# Nanobody side chains at the surface of a Fusobacterium histidine kinase

The target was a histidine kinase from Fusobacterium, possibly a single domain of it.

Target sequence: MMIGIFNKTEITVHLAQEYLDFPMVSRSLARRILSNIDKFKVVFLDFENIETIGQGFADEIFRVFKNKHPEISVIPLNTNEEIDFMIKRATNTKF

Starting nanobody, numbered sequentially: DVQLQASGGGSVQAGGSLRLSCVASQNVSSIEAMGWYRQVPGSQRERVALIAGDAALYAGSVEGRFTISRDNAKNSIYLQMNNLKPEDSAVYYCRAYDNEQYWGQGTQVTVSS

Predicted starting complex, target first:
């Protein structure tokens, strides 16, 4: 049972706007993002102005975190074709 | 794999209404996100509305006029489009995200002045 009462069950994370000081698309950035979202049921992850992502970034969010938290939906927004490919690859690949 | 079939497009005068339907091959309650995109010739597809769990997102240009909804019994999502404008004319596509992206065939919406 969740402790406490949430006013919202969803959050939008605007990657380019919120994490300007981090090496983009890295596993360490993924871990920092994930530390802030585990209490929500739906996470919209906004890739506007993000050209590419690393394999470790995609893996940490779209495979490792989703396997650990199957109750949380992580929904990518504003992805380009390369980012969509990396997400699909991470979802379907074992490490 | 998720298969999607969209319908409900057509021609309408400005100020009118249309309702788009999209039937999924899986239970819509089990799909992570579903939504509607639109495309005019010469432009990229743009997101119009998205539903995930109890959350809905809308493009600013349609907020207050369009409503996305889910009907689990009919295994469908809908886009209720009210107060239509000529700028809303486009091919509308149903989309689903469930580990990867799936697209339906388009349905034409034409709004005449």
């Amino acid at each position: 049972m969740m402790i406490g009462i949430f006013n919202k069950t969803e959050i939008t994370v605007h990657l380019a706007q919120e994490y300007l000081d981090f090496p983009m698309v890295s596993r360490s950035l993924a871990r920092r993002i994930l530390s802030n979202i585990d209490k929500f049921k739906v996470v919209f992850l906004d890739f506007e102005n993000i050209e590419t992502i690393g394999q470790g970034f995609a893996d940490e969010i779209f495979r490792v975190f989703k396997n650990k938290h199957p109750e949380i939906s992580v929904i990518p927004l504003n992805t380009n074709e390369e980012i969509d490919f990396m997400i699909k690859r991470a979802t379907n690949t074992k490490f | 794999d998720v298969q999607l079939q969209a319908s409900g497009g057509g021609s309408v005068q400005a100020g009118g209404s249309l309702r788009l339907s999209c039937v999924a091959s899986q239970n819509v309650s089990s799909i992570e996100a579903m939504g509607w995109y639109r495309q005019v010739p010469g432009s990229q597809r743009e997101r119009v509305a998205l539903i995930a769990g109890d959350a809905a997102l809308y493009a600013g240009s349609v907020e207050g006029r369009f409503t996305i909804s889910r009907d689990n019994a009919k295994n469908s999502i809908y886009l209720q489009m009210n107060n239509l404008k000529p700028e809303d004319s486009a091919v509308y596509y149903c989309r689903a995200y469930d580990n990867e992206q799936y697209w339906g065939q388009g349905t034409q919406v034409t709004v005449s002045s």

All structures and binding outcomes described here came from computation, not measurement.

## CDR2 and CDR3 on the target's strands

Step 1, Ala55Pro in the binder's CDR2, was predicted to be severely damaging. Alanine had rested against the target's Glu10 and Phe44, both on strands, whereas the proline variant could not be placed reliably. Proline restricts the backbone and lacks an amide hydrogen, so it may have distorted the loop.

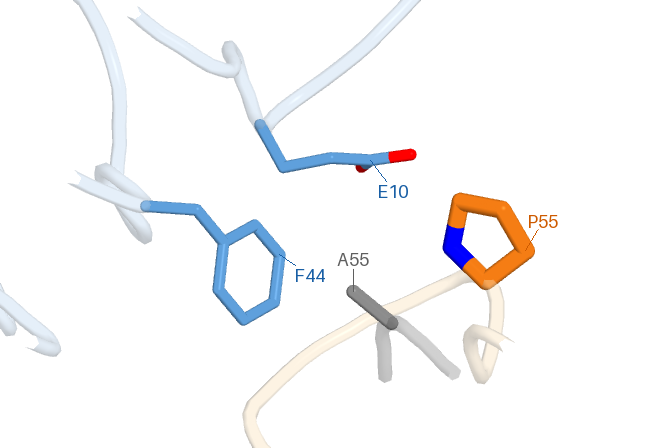
Ala55Pro overlaid on the earlier pose near target Glu10 and Phe44, with the old side chain gray, the new one orange and target residues blue. Each close-up shows one of several predicted models, with close polar atoms joined by dashes; the text follows the consensus of the predictions, so the two can differ.

In step 2, the CDR3 change Tyr97Phe came out behind the starting design in the prediction. Tyrosine had lain against the target's Ile75 and Pro76, which phenylalanine only grazed, and binder Leu50 lost touch with target Phe44. Although no hydrogen bond was seen for the hydroxyl, it may have helped seat the ring.

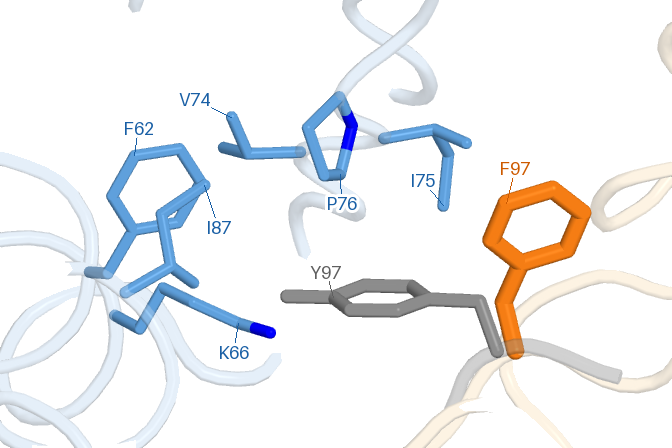
Tyr97Phe beside target Ile75, Pro76 and Ile87.

Step 3 combined Leu50Phe in CDR2 with Asn99Leu in CDR3 and was far inferior by the score. The original residues had touched the target's Phe44 and Thr91, respectively. No dependable binding arrangement emerged, and the effect of added bulk at 50 could not be separated from that of lost polarity at 99.

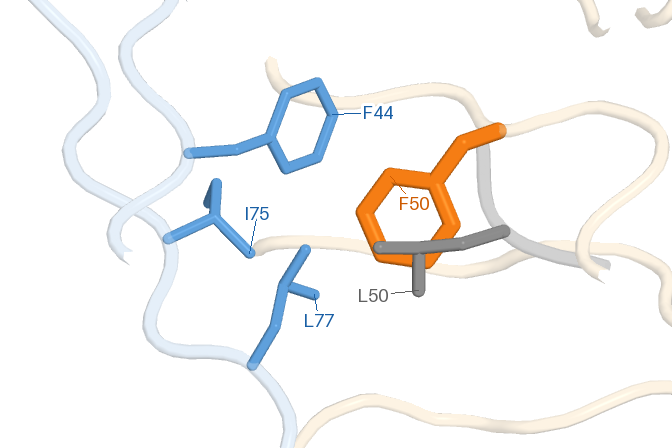
Leu50Phe with target Phe44, Ile75 and Leu77.

## CDR1 and CDR2 around target Val42, Phe44 and Ile75

Gly53Gln, the CDR2 change in step 4, was predicted to stabilize the complex. Glycine had made no lasting contact. Glutamine hydrogen-bonded to the backbone of the target's loop residues Lys41 and Glu71 and to its Ser73, and leaned on its Val42, which binder Ala55 now also reached. A long side chain ending in an amide can both donate and accept hydrogen bonds, which probably suited this polar edge. The variant became the best design so far, and Gln53 was carried forward.

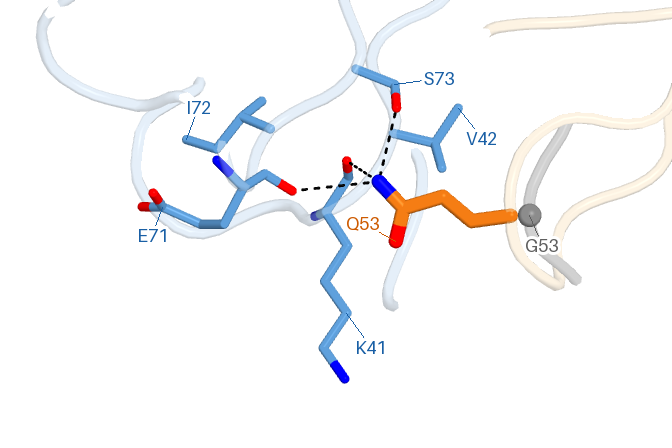
Gly53Gln among target Lys41, Val42, Glu71 and Ser73.

Step 5, Ala33Leu in CDR1, fell far behind the best design so far in the prediction. Leucine touched the target's Ile75, as alanine had. However, the binder's framework residue Arg47 lost its contact with target Leu77 and its hydrogen bond to target Asn78, and binder Ala52 left target Phe44. The larger side chain may have wedged the surfaces apart.

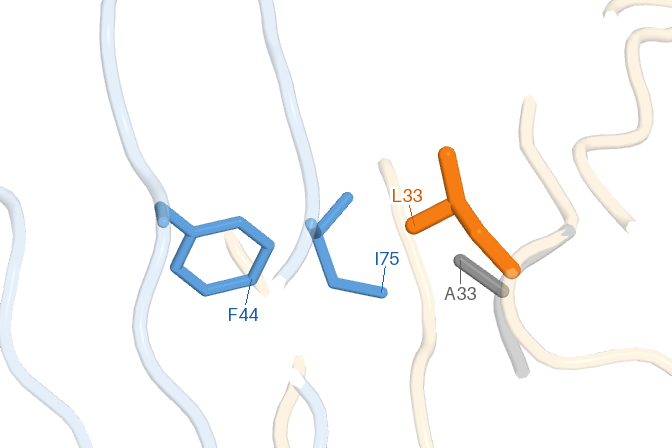
Ala33Leu near target Phe44 and Ile75.

Step 6 paired Ala33Gly with Ala55Leu and was predicted to destabilize the complex greatly. Glycine, lacking alanine's methyl group, scarcely reached the target's Ile75. Leucine kept target Glu10 and Val42 but gave up Phe44. Binder Ala52 also lost that ring, and binder Tyr97 lost target Pro76. Either change could have loosened the fit.

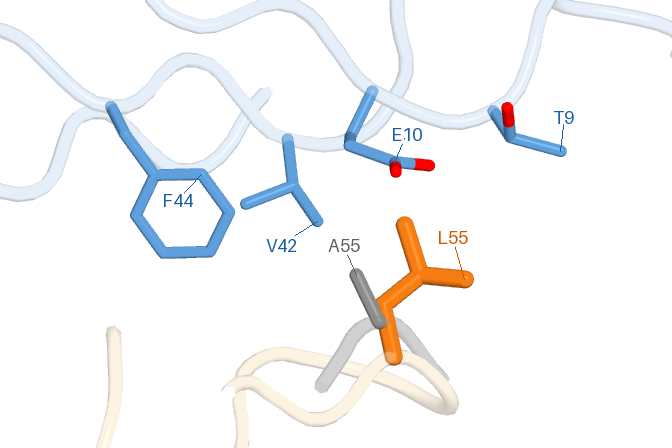
Ala55Leu with target Thr9, Glu10, Val42 and Phe44.

In step 7, the CDR2 change Ala52Lys proved far inferior by the score. In the best design so far, this alanine nestled against the target's Val42, Phe44 and Ile75. With lysine, the model found no convincing complex, plausibly because a long, charged side chain could not fit into that close hydrophobic space.

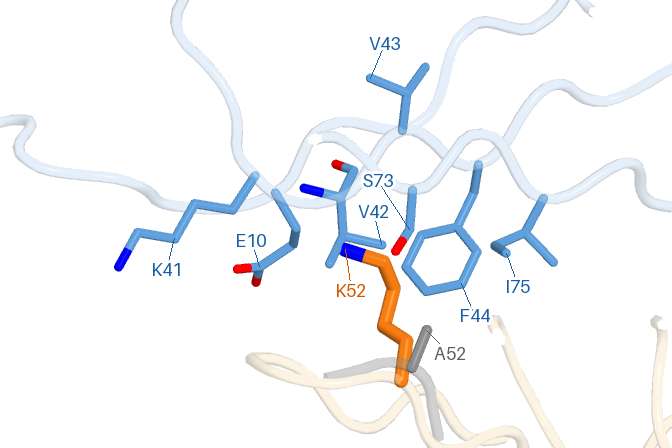
Ala52Lys overlaid on the earlier pose, near target Val42, Phe44 and Ile75.

Step 8 made Ala55Leu alone, and it was predicted to be highly damaging. Leucine retained the target's Glu10 and Val42 and reached its Thr9, but neither it nor binder Ala52 still touched target Phe44. This change was therefore enough for a large loss without Ala33Gly, probably because its bulk lifted CDR2 off the aromatic ring.

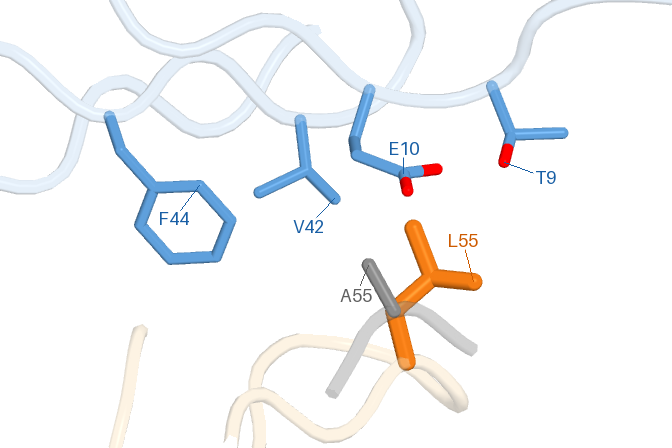
Ala55Leu beside target Thr9, Glu10, Val42 and Phe44.

## The hydrophobic patch and the neighboring helix

Step 9 introduced Leu50Glu and Tyr97Trp, a pair predicted to be tolerated, with essentially no gain or loss. Glutamate kept leucine's contact with the target's Phe44 and added its Leu77. Tryptophan kept target Ile75 and Pro76 and extended to Ile87 on a helix. Hydrogen bonds appeared from binder Arg95 to the target's Pro76 backbone, from the binder's Asn99 backbone to target Thr91, and from binder Gln101 to target Asp84, while binder Arg47 lost its bond to target Asn78. The wider contacts may have offset the cost of putting a charge beside hydrophobic residues. Neither change was kept.

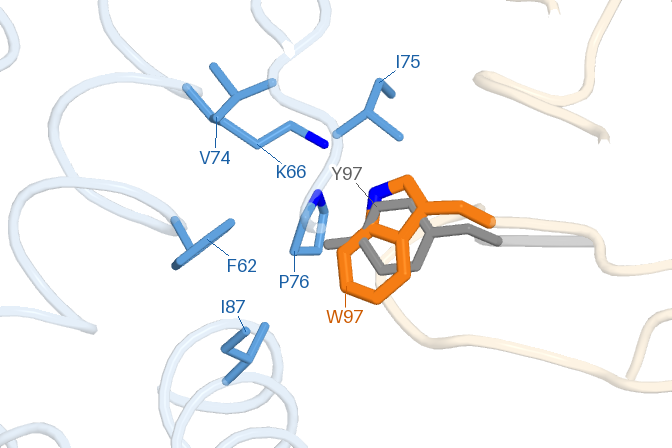
Tyr97Trp with target Ile75, Pro76 and Ile87.

Ala52Leu and Asn99His, made together in step 10, came out far behind in the prediction. The variant's position on the target was too uncertain to yield contacts. Leucine might have crowded the target's Val42, Phe44 and Ile75, or histidine might have fitted poorly beside its Thr91.

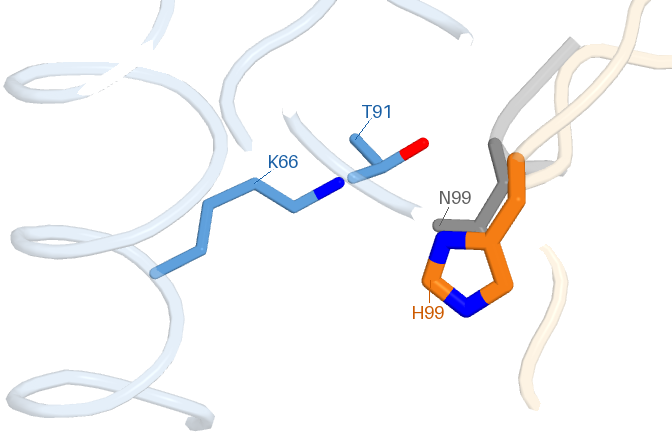
Asn99His overlaid on the earlier pose, near target Lys66 and Thr91.

Step 11, Leu57Phe in CDR2, was predicted to destabilize the complex substantially. The new ring kept leucine's contact with the target's Phe44 and added its Glu10. Yet binder Ala52 lost target Phe44 and Ile75, and the bond from binder Arg47 to target Asn78 disappeared, although binder Arg95 gained one to the target's Pro76 backbone. The rigid ring seems to have made its own contacts at the expense of its neighbors.

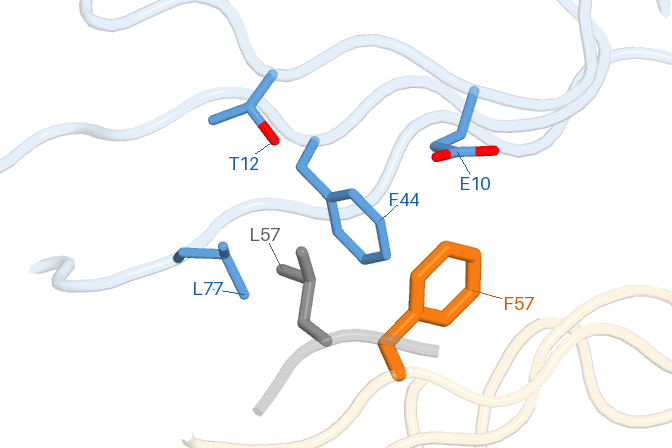
Leu57Phe near target Glu10, Thr12, Phe44 and Leu77.

In step 12, Ala55Asp with Asn99Tyr was much inferior by the score. No trustworthy arrangement of the chains was obtained. Aspartate would have brought a negative charge next to the target's Glu10, and tyrosine a large ring next to its Thr91, but their separate costs remained unknown.

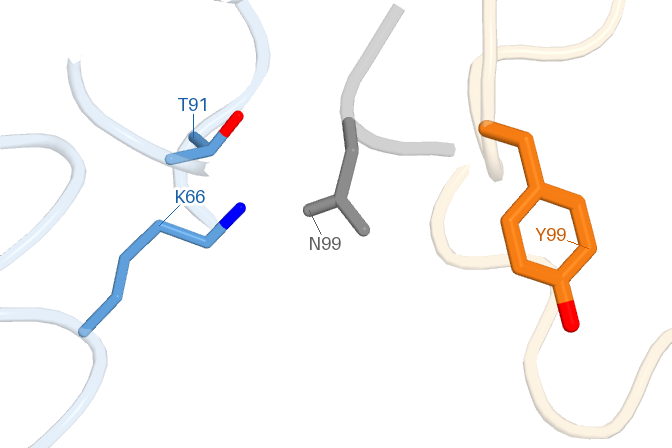
Asn99Tyr overlaid on the earlier pose, with target Lys66 and Thr91.

Step 13 joined Ala55Val to Tyr97Asp and was predicted to be damaging. Valine preserved alanine's contacts with the target's Glu10, Val42 and Phe44, whereas aspartate held neither Ile75 nor Pro76. Binder Ala52 left target Phe44 and binder Asn99 left target Thr91, and a new hydrogen bond from binder Gln101 to target Asp84 did not make up the difference. Trading a ring for a short acid on a hydrophobic surface was a plausible cause, though valine may have contributed.

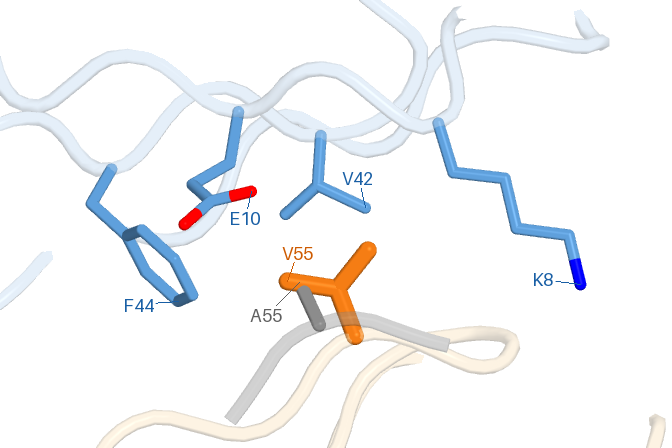
Ala55Val with target Glu10, Val42 and Phe44.

Ala52Met, in step 14, finished far behind in the prediction. Alanine's fit against the target's Val42, Phe44 and Ile75 gave way to a complex that could not be modelled with any certainty. Methionine is uncharged and flexible, so this result, alongside those with lysine and leucine, suggested that size was the main limit at 52.

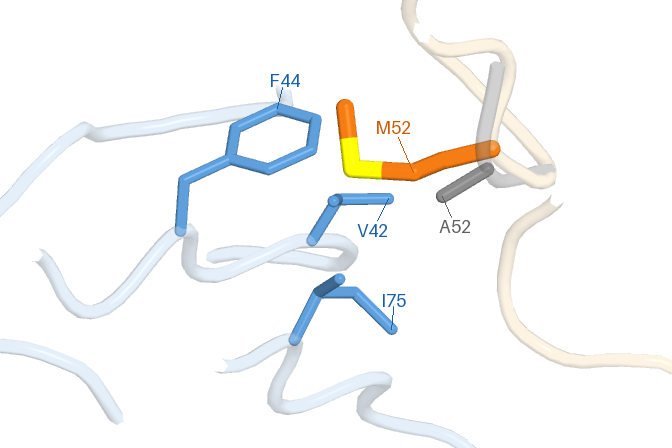
Ala52Met overlaid on the earlier pose, among target Val42, Phe44 and Ile75.

Step 15, Asn99Asp, was inferior by the score. Asparagine had touched the target's Thr91, but aspartate found no regular partner. Binder Glu100 stopped lying against target Lys88 and came close to the like-charged target Asp84. Farther away, binder Arg47 lost its bond to target Asn78 and binder Ala52 left target Phe44. Since the two side chains are nearly alike in shape, the added charge or the lost hydrogen-bond donor probably shifted CDR3.

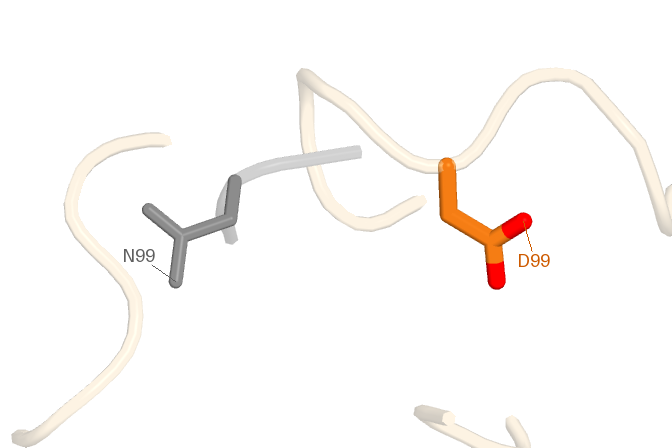
Asn99Asp, with the old binder overlaid on the new pose and no target residue near enough to draw.

Step 16 combined Leu57Ala with Tyr97Phe and was predicted to be very damaging. Alanine still touched the target's Phe44, but phenylalanine lost tyrosine's hold on its Ile75 and Pro76. Binder Ala52, Asn99 and Glu100 also stopped resting on target Phe44, Thr91 and Lys88, respectively. Both CDR2 and CDR3 appeared to loosen, though Leu57Ala was never examined alone.

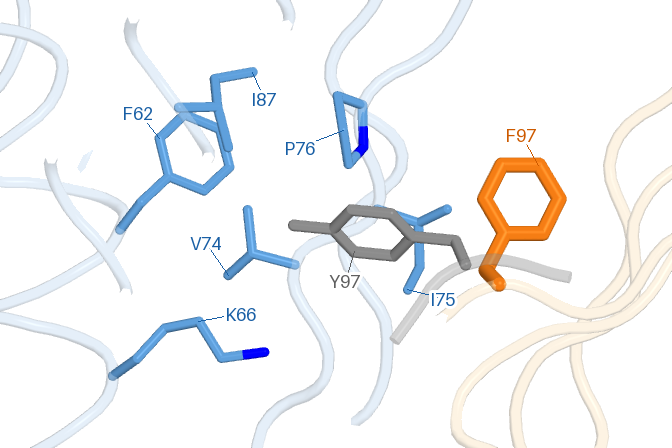
Tyr97Phe near target Ile75, Pro76 and Ile87.

## CDR3 and CDR1 at the target's helices

In step 17, the CDR3 change Gln101Phe was predicted to be advantageous. Glutamine had only brushed the target's Pro76 and Asp84, while phenylalanine settled against both. Aromatic rings stack well on proline, and this one probably filled the space between strand and helix. Phe101 joined Gln53 in the best design so far.

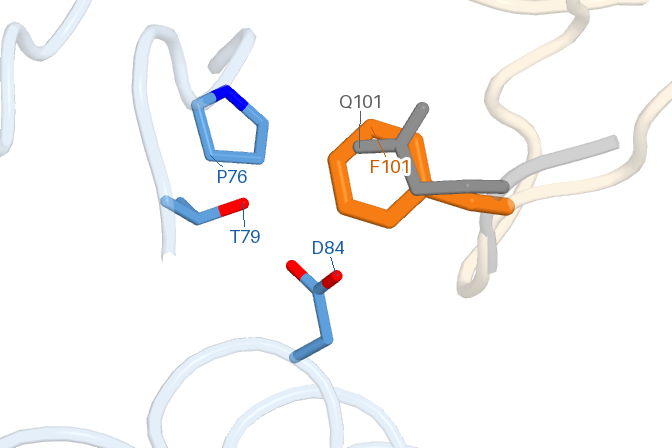
Gln101Phe with target Pro76, Thr79 and Asp84.

Step 18, Phe101Leu, came out far behind that design in the prediction. Leucine stayed against the target's Asp84 but lost its Pro76. Hydrophobicity alone was apparently insufficient, since neither leucine nor glutamine had matched the reach of the flat ring.

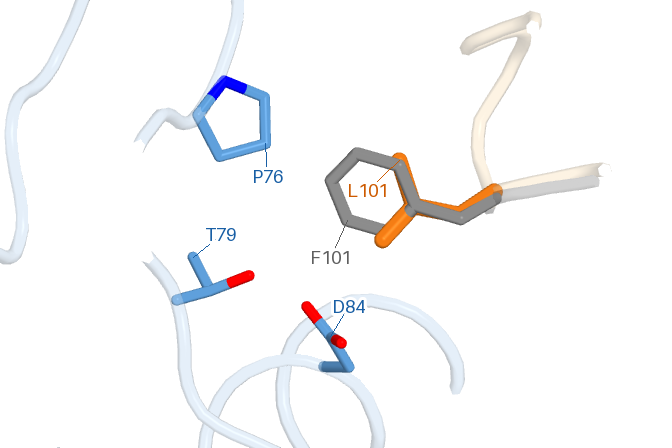
Phe101Leu beside target Pro76, Thr79 and Asp84.

Step 19 brought together Glu32Asp in CDR1 and Glu100Ala in CDR3, and the pair was superior by the score. The shorter aspartate preserved the salt bridge to the target's Lys66. Alanine still touched target Lys88 but gave up glutamate's salt bridge to it. These contacts did not readily explain the gain. A less mobile acid at 32 or less negative charge near target Asp84 might have helped, but neither change was isolated. Both were kept.

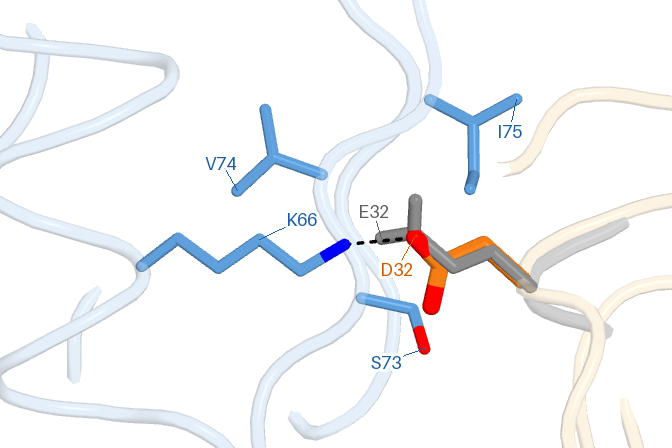
Glu32Asp near target Lys66, Ser73, Val74 and Ile75.

## The whole interface

The best design overall carried Glu32Asp, Gly53Gln, Glu100Ala and Gln101Phe. It was far superior to the starting design by the score, and its interface was modelled with confidence.

Final sequence: DVQLQASGGGSVQAGGSLRLSCVASQNVSSIDAMGWYRQVPGSQRERVALIAQDAALYAGSVEGRFTISRDNAKNSIYLQMNNLKPEDSAVYYCRAYDNAFYWGQGTQVTVSS

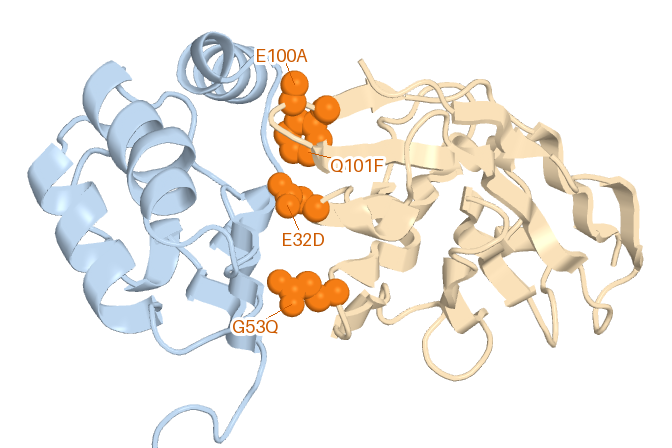
The whole final complex, with the target pale blue, the binder pale orange and side chains that differ from the start shown as orange spheres.

The predictions favored a close, low-profile fit over the target's Val42, Phe44 and Ile75, made by binder alanines at 33, 52 and 55. Leucine served at 57 and at 50, although Glu50 was tolerated together with Trp97. At the polar edge of this patch, they favored glutamine at 53, whose amide reached target Ser73 and the nearby backbone.

In CDR3, the predictions favored aromatic side chains around the target's Pro76: tyrosine at 97, which also met target Ile87 in the final model, and phenylalanine at 101. Neutral, polar Asn99 hydrogen-bonded to target Lys66 and, through its backbone, to target Thr91. The final model also paired binder Asp32 with target Lys66, binder Arg95 with target Asp84, and binder Arg47 with target Asn78. The salt bridge from binder position 100 to target Lys88 appeared dispensable, at least alongside Asp32.

The predictions disfavored bulky side chains at binder positions 33, 52 and 55, proline at 55, phenylalanine at 57 or 97, aspartate at 99 and leucine at 101. Added size was favored where a side chain had been falling short of the target, and generally disfavored where the surfaces already met.